Side-chain requirements of a minibinder for an ADF-H domain protein

The target is an ADF-H domain-containing protein from Polysphondylium violaceum, and the sequence used here may represent a single domain of it.

Target sequence: MSSGVQISSECVPVFNDSLKLGKSIRAIFYKLDQKSEKITVEKTIPRQETNFETIVGELPLQEPRYVTIDYEYKSEDNVTKSKIIFLSWCPNGTPIRARMLHTSSLQSIRRALVGINFEIQASDFSECSHEVFLERINRI

Starting design, a 92-residue minibinder: HSEEEEEEEEEEERRYYLEFFKEKLKEFRKFKAENEEDNELLNLIIEELEIVIEDMENGFKYDLDYLKYFKNLSIDIREELEEEKRERERRQ

Here is the predicted structure of the unmutated complex.
């Protein structure tokens, strides 16, 4: 199914219990250690953070990450709605072998996280902006 | 556009990616790696292409953004392997 990457035992429970169901976490940053080929939870952003730009501003400029985000937005009816986004961040300039490992390992973490509404692949901030997420949401 | 038309366009796009990956796999299988580092990269892309192709033929629906990214990555890997080969030949 995927490269031999391992997923740390906390990766799925923190998503299910804290982001999806418990709503105490706004975003989870997952890091793939290129040497050990293991995905772990690097950090979380608390629910109180409502500024999307602050969340994506935590992305490293030269390292890949997988990020799950409970993204809140206003509908045309001015009703607050949310969508759970899986963001695959692989910034420009990432060495090609690291890009390959990131890409080949994506399904290992993605398929373990049930309840993702849509995915975004991004190599720079213009591809994961607020406008990009809204455009994707309005497309569905 | 109706939902039926959008679904048909996505299925057509997925068929395009499947055929693209099959052709790219053929290209990589013909490539002759001349050192261990290139051979490791070559094996990684071949193995991932085989996995993705099998998944798609078995009906797994990859996200279209992922397929686009993987297509571009496969192109970049091919170019990297060719460039490293040319640089080694200049140094020899």
């Amino acid at each position: 199914m995927s490269s031999g990457v391992q997923i740390s035992s906390e990766c799925v429970p923190v998503f299910n219990d804290s982001l999806k169901l418990g709503k105490s976490i706004r975003a989870i940053f997952y890091k793939l250690d290129q040497k050990s080929e293991k995905i772990t939870v690097e950090k979380t952003i608390p629910r109180q953070e409502t500024n999307f730009e602050t969340i994506v501003g935590e992305l490293p400029l030269q390292e890949p990450r997988y990020v799950t985000i409970d993204y809140e937005y206003k509908s045309e009816d001015n009703v607050t709605k949310s969508k759970i986004i899986f963001l695959s961040w692989c910034p420009n300039g990432t060495p090609i072998r690291a890009r390959m490992l990131h890409t080949s390992s994506l399904q290992s973490i993605r398929r373990a996280l049930v309840g993702i509404n849509f995915e975004i692949q991004a190599s720079d901030f213009s591809e994961c902006s607020h406008e990009v997420f809204l455009e994707r949401i309005n497309r569905i | 556009h109706s939902e039926e038309e959008e679904e048909e366009e996505e299925e057509e796009e997925r068929r395009y990616y499947l055929e693209f990956f099959k052709e790219k796999l053929k290209e990589f299988r013909k490539f002759k790696a001349e050192n261990e580092e290139d051979n490791e990269l070559l094996n990684l892309i071949i193995e991932e292409l085989e996995i993705v192709i099998e998944d798609m033929e078995n009906g797994f629906k990859y996200d279209l953004d992922y397929l686009k990214y993987f297509k571009n990555l496969s192109i970049d890997i091919r170019e990297e392997l060719e460039e490293e080969k040319r640089e080694r030949e200049r140094r020899q």

The site is a largely helical surface running from target Ile96 to Arg111, with neighbouring strand residues Glu119 and Gln121, helical Arg136 and the N-terminal loop. It mixes nonpolar side chains such as Ile96 and Met100 with small polar ones and several arginines. The binder meets it with its second and third helices and adjoining loops. Every structure and every effect on binding described here is predicted by computation, and none is measured. Each round applies mutations to the parent, meaning the best binder so far, while the target stays unchanged.

1. Carrying E48R+D63E, the binder is predicted to bind about as well as the parent. In helix 2, Arg48 still lies against target Met100 and Ser104 and adds a hydrogen bond to the Ser104 backbone. Binder loop residue Glu63 keeps the salt bridge to target Arg136 and escapes the like charge of Glu119. Hydrogen bonds form elsewhere, but binder Asp55 and Phe60 lose their hold on target Arg111, so gains and losses may cancel. The starting design remains the parent.

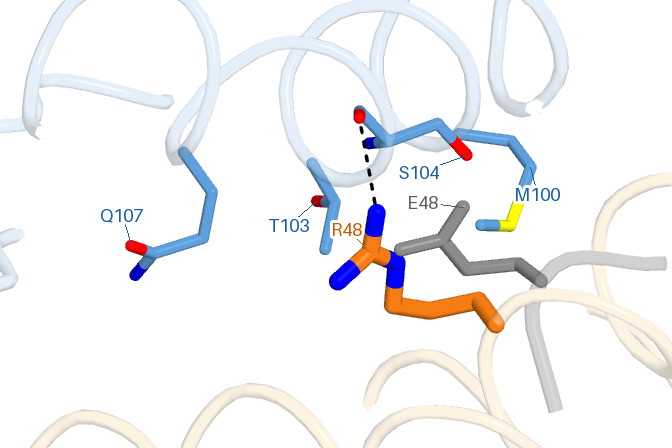
E48R, with the old side chain in gray, the new one in orange, and target Met100, Thr103, Ser104 and Gln107 in blue. Only one of the repeated predictions is pictured each time, with dashes for its possible hydrogen bonds; the text goes by what most predictions agree on, which may be fewer bonds.

2. E37P+Y69D brings a predicted improvement in binding. In a binder loop, Pro37 gives up a backbone hydrogen bond to target Arg97. In helix 3, Tyr69 rests against target Cys90 and Gln121, whereas Asp69 only grazes Gln121, against which binder Asp65 now settles. The contacts do not readily explain the gain, although proline may stiffen the loop. Both mutations are carried forward.

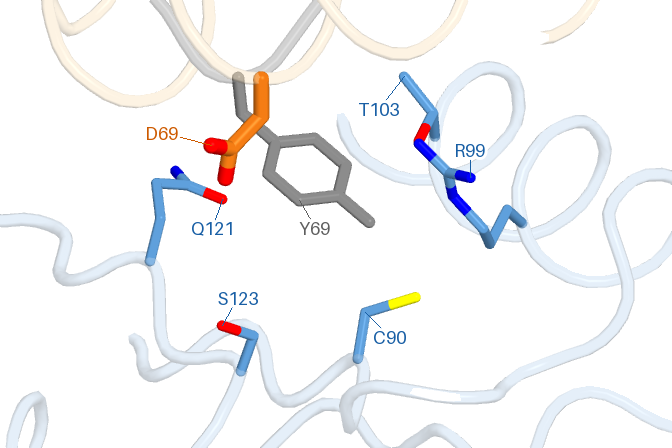
Y69D with target Cys90, Arg99, Thr103, Gln121 and Ser123.

3. The L44G+E47P variant's computed affinity for the target decreases. Gly44 retains little of the leucine's contact with target Met100, and Pro47 loses a marginal contact with target Ser3. Binder Ile45 and Glu48 also come away from Met100. Glycine and proline both destabilize helices, so a disturbed helix 2 is a plausible cause, and the parent is kept.

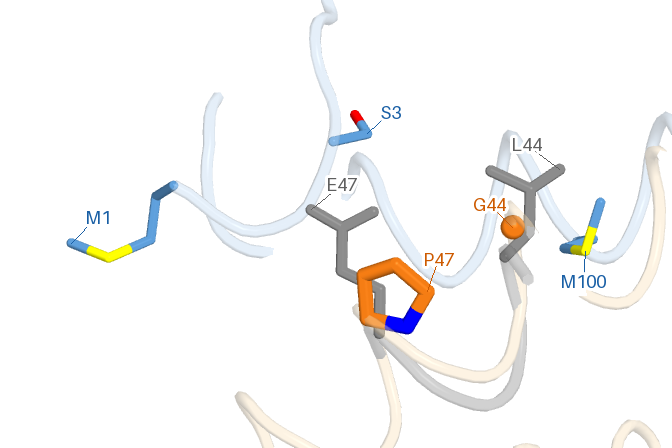
L44G+E47P beside target Met1, Ser3 and Met100.

4. With F70Y+L73Y+I77L, the predicted affinity falls steeply. In the parent's helix 3, Phe70 brushes target Thr103, Leu73 sits among Arg99, Met100 and Thr103, and Ile77 covers Ile96 and Met100. The variant cannot be placed reliably on the target, so its contacts are unknown. Tyrosine may be too bulky for position 73, but the three effects are not separable.

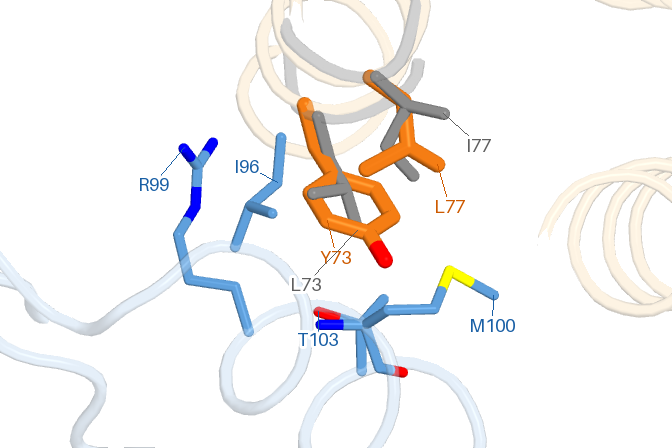
L73Y+I77L superimposed on the parent's pose, with target Ile96, Arg99, Met100 and Thr103.

5. The binder with I45Q+D55E+Y66H is modelled as a much weaker hit than the parent. Gln45 still meets target Met100, and Glu55 still pairs with target Arg111. In helix 3, however, Tyr66 lies across target Thr103 and Leu106 and hydrogen-bonds to the Thr103 backbone, while His66 touches Gln107 instead. The salt bridge from binder Asp63 to target Arg136 also breaks. Losing the tyrosine and placing an amide against methionine may both contribute.

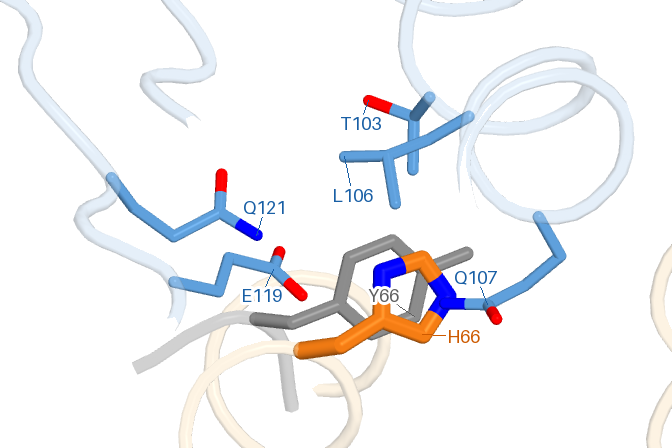
Y66H with target Thr103, Leu106, Gln107, Glu119 and Gln121.

6. Carrying L41E+E48S+D65N, the binder is expected to bind far more weakly than the parent. Glu41 in helix 2 gains a salt bridge to target Arg97 but gives up the leucine's contact with Met100, and binder Glu40 loses its own bridge to Arg97. Ser48 hydrogen-bonds to target Ser104 yet also leaves Met100, while Asn65 scarcely reaches target Gln121. The new polar contacts apparently fail to compensate for uncovering the methionine.

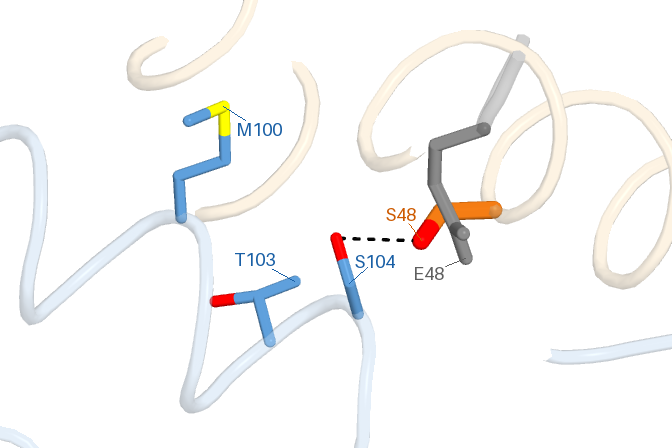
E48S beside target Met100, Thr103 and Ser104.

7. L44I+D55L brings a severe predicted impairment. The parent's Leu44 rests on target Met100 and its Asp55 pairs with target Arg111, whereas the variant has no dependable binding geometry. Leucine cannot form that salt bridge, and β-branched isoleucine may fit helix 2 less well. Either could account for the loss.

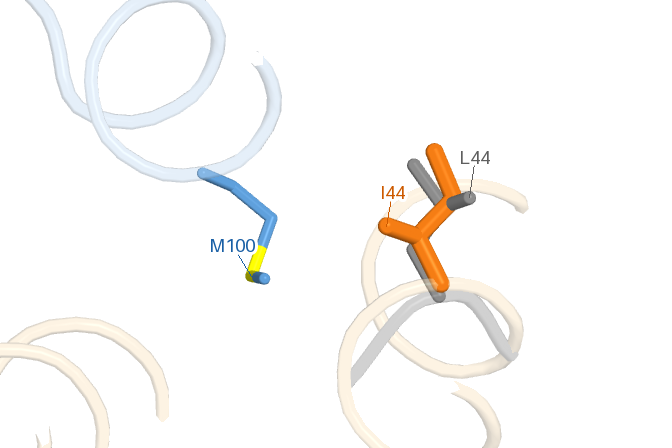
L44I next to target Met100.

8. The N35S+D55K+F60Y variant's modelled affinity decreases sharply. Position 35, in helix 1, has no lasting target contact before or after. Lys55 replaces the salt bridge to target Arg111 with a nearby positive charge, and loop residue Tyr60 hydrogen-bonds to target Gln107 where phenylalanine lay against Arg111. Binder Tyr66 also loses its hydrogen bond to target Thr103. Repulsion from the arginine is a likely contributor.

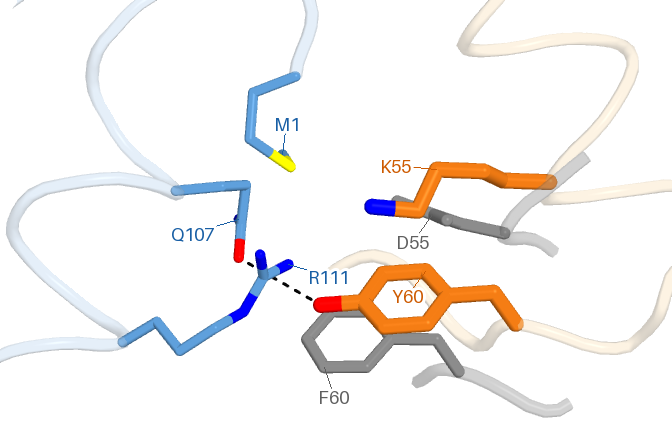
D55K+F60Y with target Met1, Gln107 and Arg111.

9. With E47Y+Y62E, the computed affinity falls a long way. Tyr47 settles against target Ser2, where glutamate only skimmed Ser3. In the binder loop, Glu62 exchanges the tyrosine's packing against target Gln107 for a hydrogen bond to it and a salt bridge to Arg110. These apparent gains leave the result poorly explained, though the ring is gone and binder Tyr66 again loses its hydrogen bond to target Thr103.

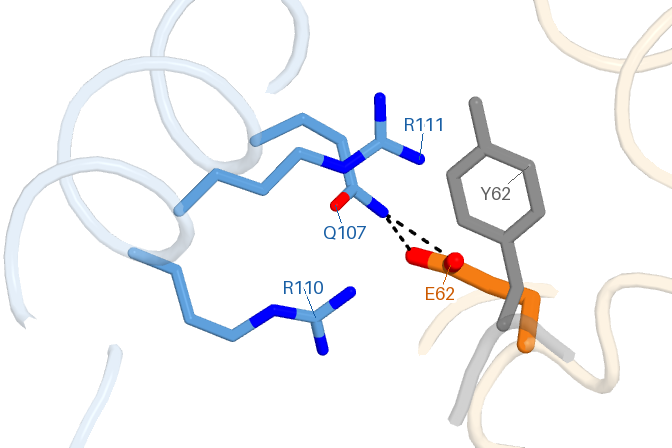
Y62E with target Gln107, Arg110 and Arg111.

10. The binder with E48N+D69F+N72E is a weaker predicted hit than the parent. Asn48 keeps contact with target Met100 and Ser104, and Glu72 in helix 3 loses only a faint contact with target Arg99. Phe69 reaches target Cys90, Thr103 and Gln121, much more than aspartate does. The contacts offer no clear cause, but as in round 2, the design with a ring at position 69 fares worse.

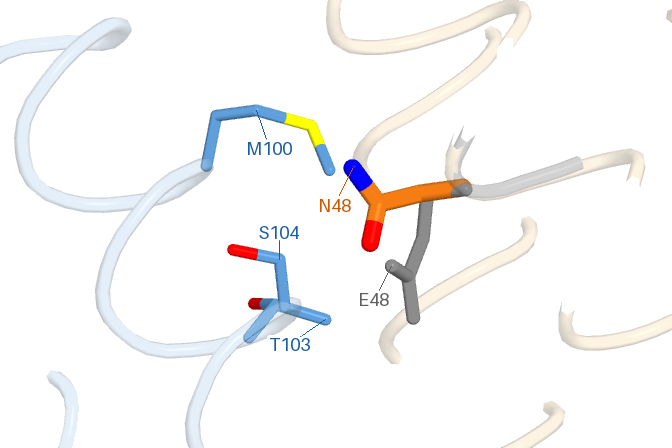
E48N beside target Met100, Thr103 and Ser104.

11. Carrying L73I+D76E, the binder is predicted to be far weaker than the parent. Both original residues engage target Arg99, Asp76 through a salt bridge and Leu73 through packing that extends to Met100 and Thr103. No trustworthy complex emerges for the variant. Since these mutations preserve hydrophobicity and charge, this part of helix 3 seems sensitive to branching or length.

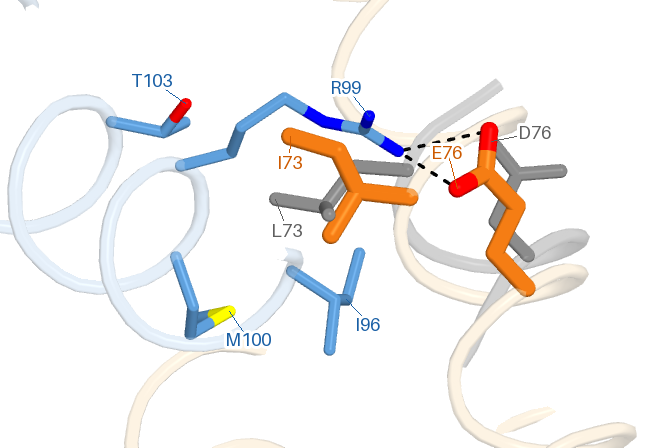
L73I+D76E with target Ile96, Arg99, Met100 and Thr103.

12. E48W+D63L+L73R causes a large impairment in modelled binding, and the variant's position on the target is uncertain. Trp48 adds bulk where glutamate met target Met100 and Ser104, and Leu63 cannot keep the salt bridge to target Arg136. Arg73 puts a positive charge where leucine lay against target Arg99 and Met100. Any of these could be costly.

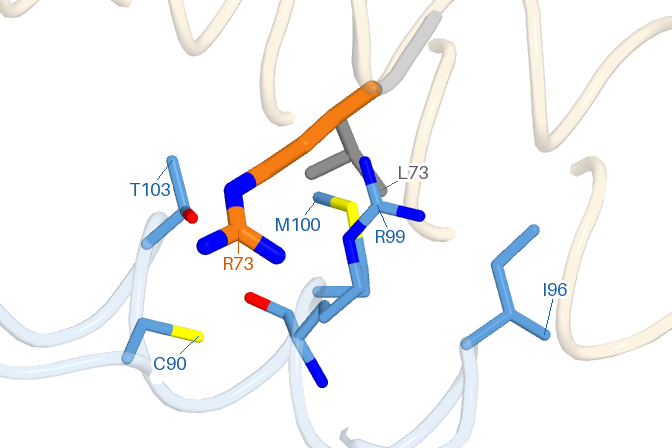
L73R overlaid on the parent's pose, with target Cys90, Ile96, Arg99, Met100 and Thr103.

13. The D65Y+I77R+E80N variant's expected affinity decreases greatly. Along the parent's helix 3, Asp65 touches target Gln121, Ile77 covers Ile96 and Met100, and Glu80 leans on Ile96. The variant yields no credible bound arrangement for comparison. A charged arginine facing two nonpolar target residues is a reasonable suspect.

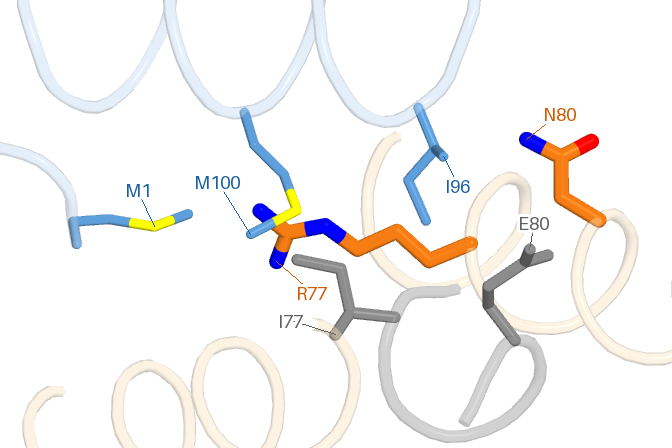
I77R+E80N with target Met1, Ile96 and Met100.

14. With F60W+D65Q+L73Y, the predicted affinity drops far below the parent's. Larger side chains replace Phe60 at target Arg111, Asp65 at target Gln121 and Leu73 beside target Met100, and the new contacts cannot be assigned with confidence. The result fits crowding by Tyr73, as suggested in round 4, without isolating it.

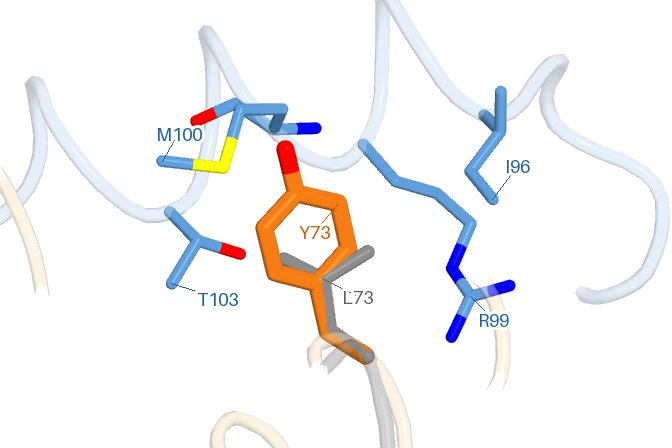
L73Y placed on the parent's pose, with target Ile96, Arg99, Met100 and Thr103.

15. The binder with E47K+D55I is computed to be a much weaker hit than the parent. Neither new side chain keeps a steady hold on the target. Glu47 has only a glancing contact with target Ser3 to lose, whereas Asp55 has its salt bridge to Arg111, making the latter the likelier source of the decline.

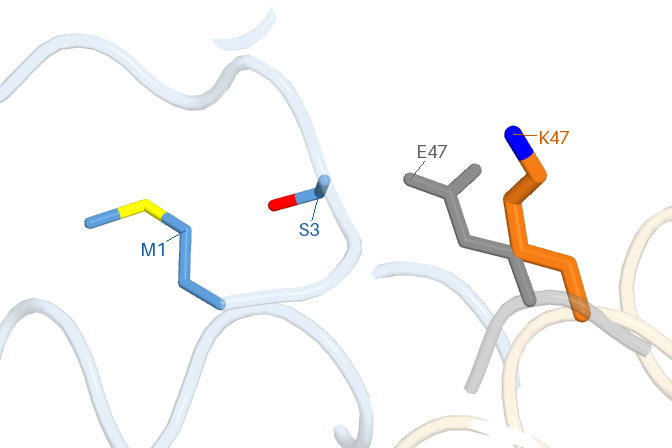
E47K near target Met1 and Ser3.

16. Carrying L73Y+I77L, the binder is expected to bind much more weakly than the parent. This repeats round 4 without F70Y, and again no reliable complex replaces the parent's packing around target Ile96, Arg99, Met100 and Thr103. The pair is therefore sufficient for the loss, although the share of each mutation is unresolved.

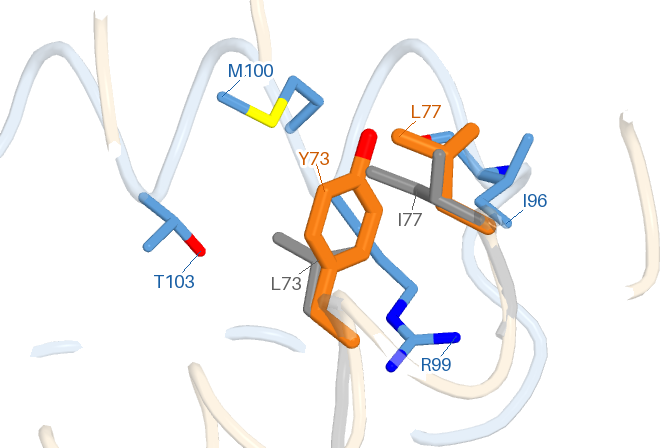
L73Y+I77L laid over the parent's pose, with target Ile96, Arg99, Met100 and Thr103.

17. F60Q+L73M gives a large predicted impairment. Met73 touches the same target residues as leucine, namely Arg99, Met100 and Thr103. Gln60 hydrogen-bonds to target Arg111 instead of laying a ring against it. With the partners unchanged, the cause is not obvious, but lost aromatic packing or the greater flexibility of methionine may matter.

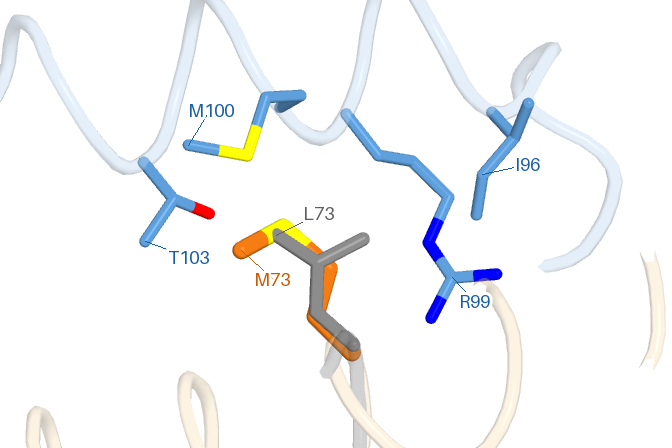
L73M among target Ile96, Arg99, Met100 and Thr103.

18. The L44M+E48Q+E80F variant's predicted affinity increases over that of the parent, still the round 2 design. Met44 keeps the contact with target Met100 and extends to Leu101. Gln48 retains target Met100 and Ser104, and Phe80 takes over the glutamate's contact with target Ile96. Together they plausibly cover this nonpolar patch better and bring less charge to it, though none can be credited alone. All three are carried forward.

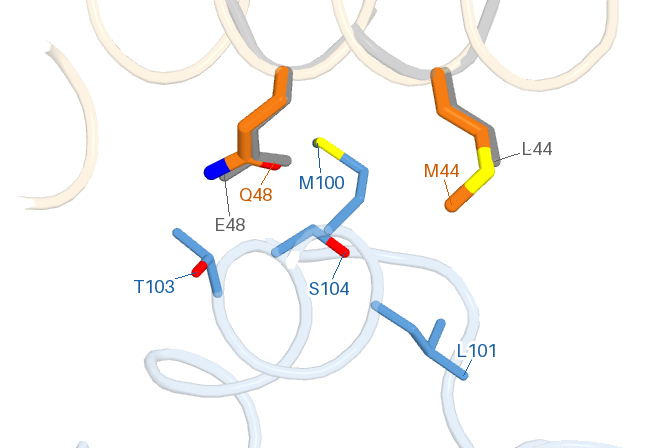
L44M+E48Q with target Met100, Leu101, Thr103 and Ser104.

19. With F21Y+P37A, the modelled affinity stays about where it is in the new parent. Position 21 in helix 1 makes no persistent target contact with either ring. Ala37 restores the backbone hydrogen bond to target Arg97, which also gains a salt bridge from binder Asp38 and packing from binder Leu41. These additions bring no evident benefit, and the mutations are not retained.

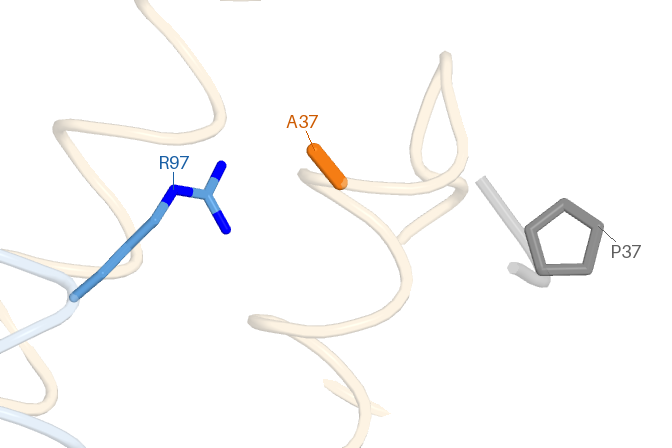
P37A near target Arg97, with the parent superimposed on the variant's pose.

The best design overall is that of round 18. It carries E37P+L44M+E48Q+Y69D+E80F, is predicted to bind better than the starting design, and has a confidently modelled interface.

Final sequence: HSEEEEEEEEEEERRYYLEFFKEKLKEFRKFKAENEPDNELLNMIIEQLEIVIEDMENGFKYDLDYLKDFKNLSIDIREFLEEEKRERERRQ

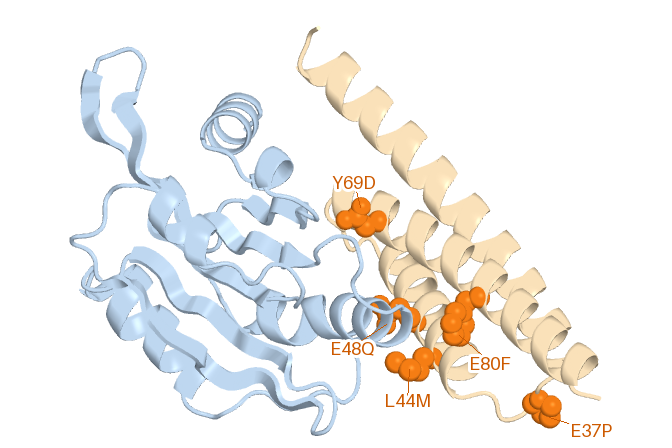
The final complex, with the target in pale blue, the binder in pale orange and side chains that differ from the start as orange spheres.

Because every round combines mutations, the preferences of single positions are inferences. The predictions chiefly favor close, uncharged coverage of target Ile96, Met100 and Leu101. Binder Leu41, Met44, Ile45 and Gln48 supply it from helix 2, and Leu73, Ile77 and Phe80 from helix 3. Shape appears to count as well as hydrophobicity, since every variant that replaces Leu73 or Ile77, even conservatively, fares far worse. Position 44 seems suited to a long nonpolar side chain, position 48 to one with the reach of glutamine, and position 80 accepts an aromatic ring.

Around this core, the predictions favor binder Asp55 and Phe60 at target Arg111, Tyr62 against target Gln107, and Tyr66 across target Thr103 and Leu106. The best design also keeps acidic residues at positions 63 and 65 for target Arg136 and at 76 for target Arg99, with aspartate in place of a ring at 69. The predictions disfavor helix breakers within helix 2, added bulk or charge at 73 and 77, nonpolar or positive residues at 55, and the exchange of established packing for extra hydrogen bonds or salt bridges.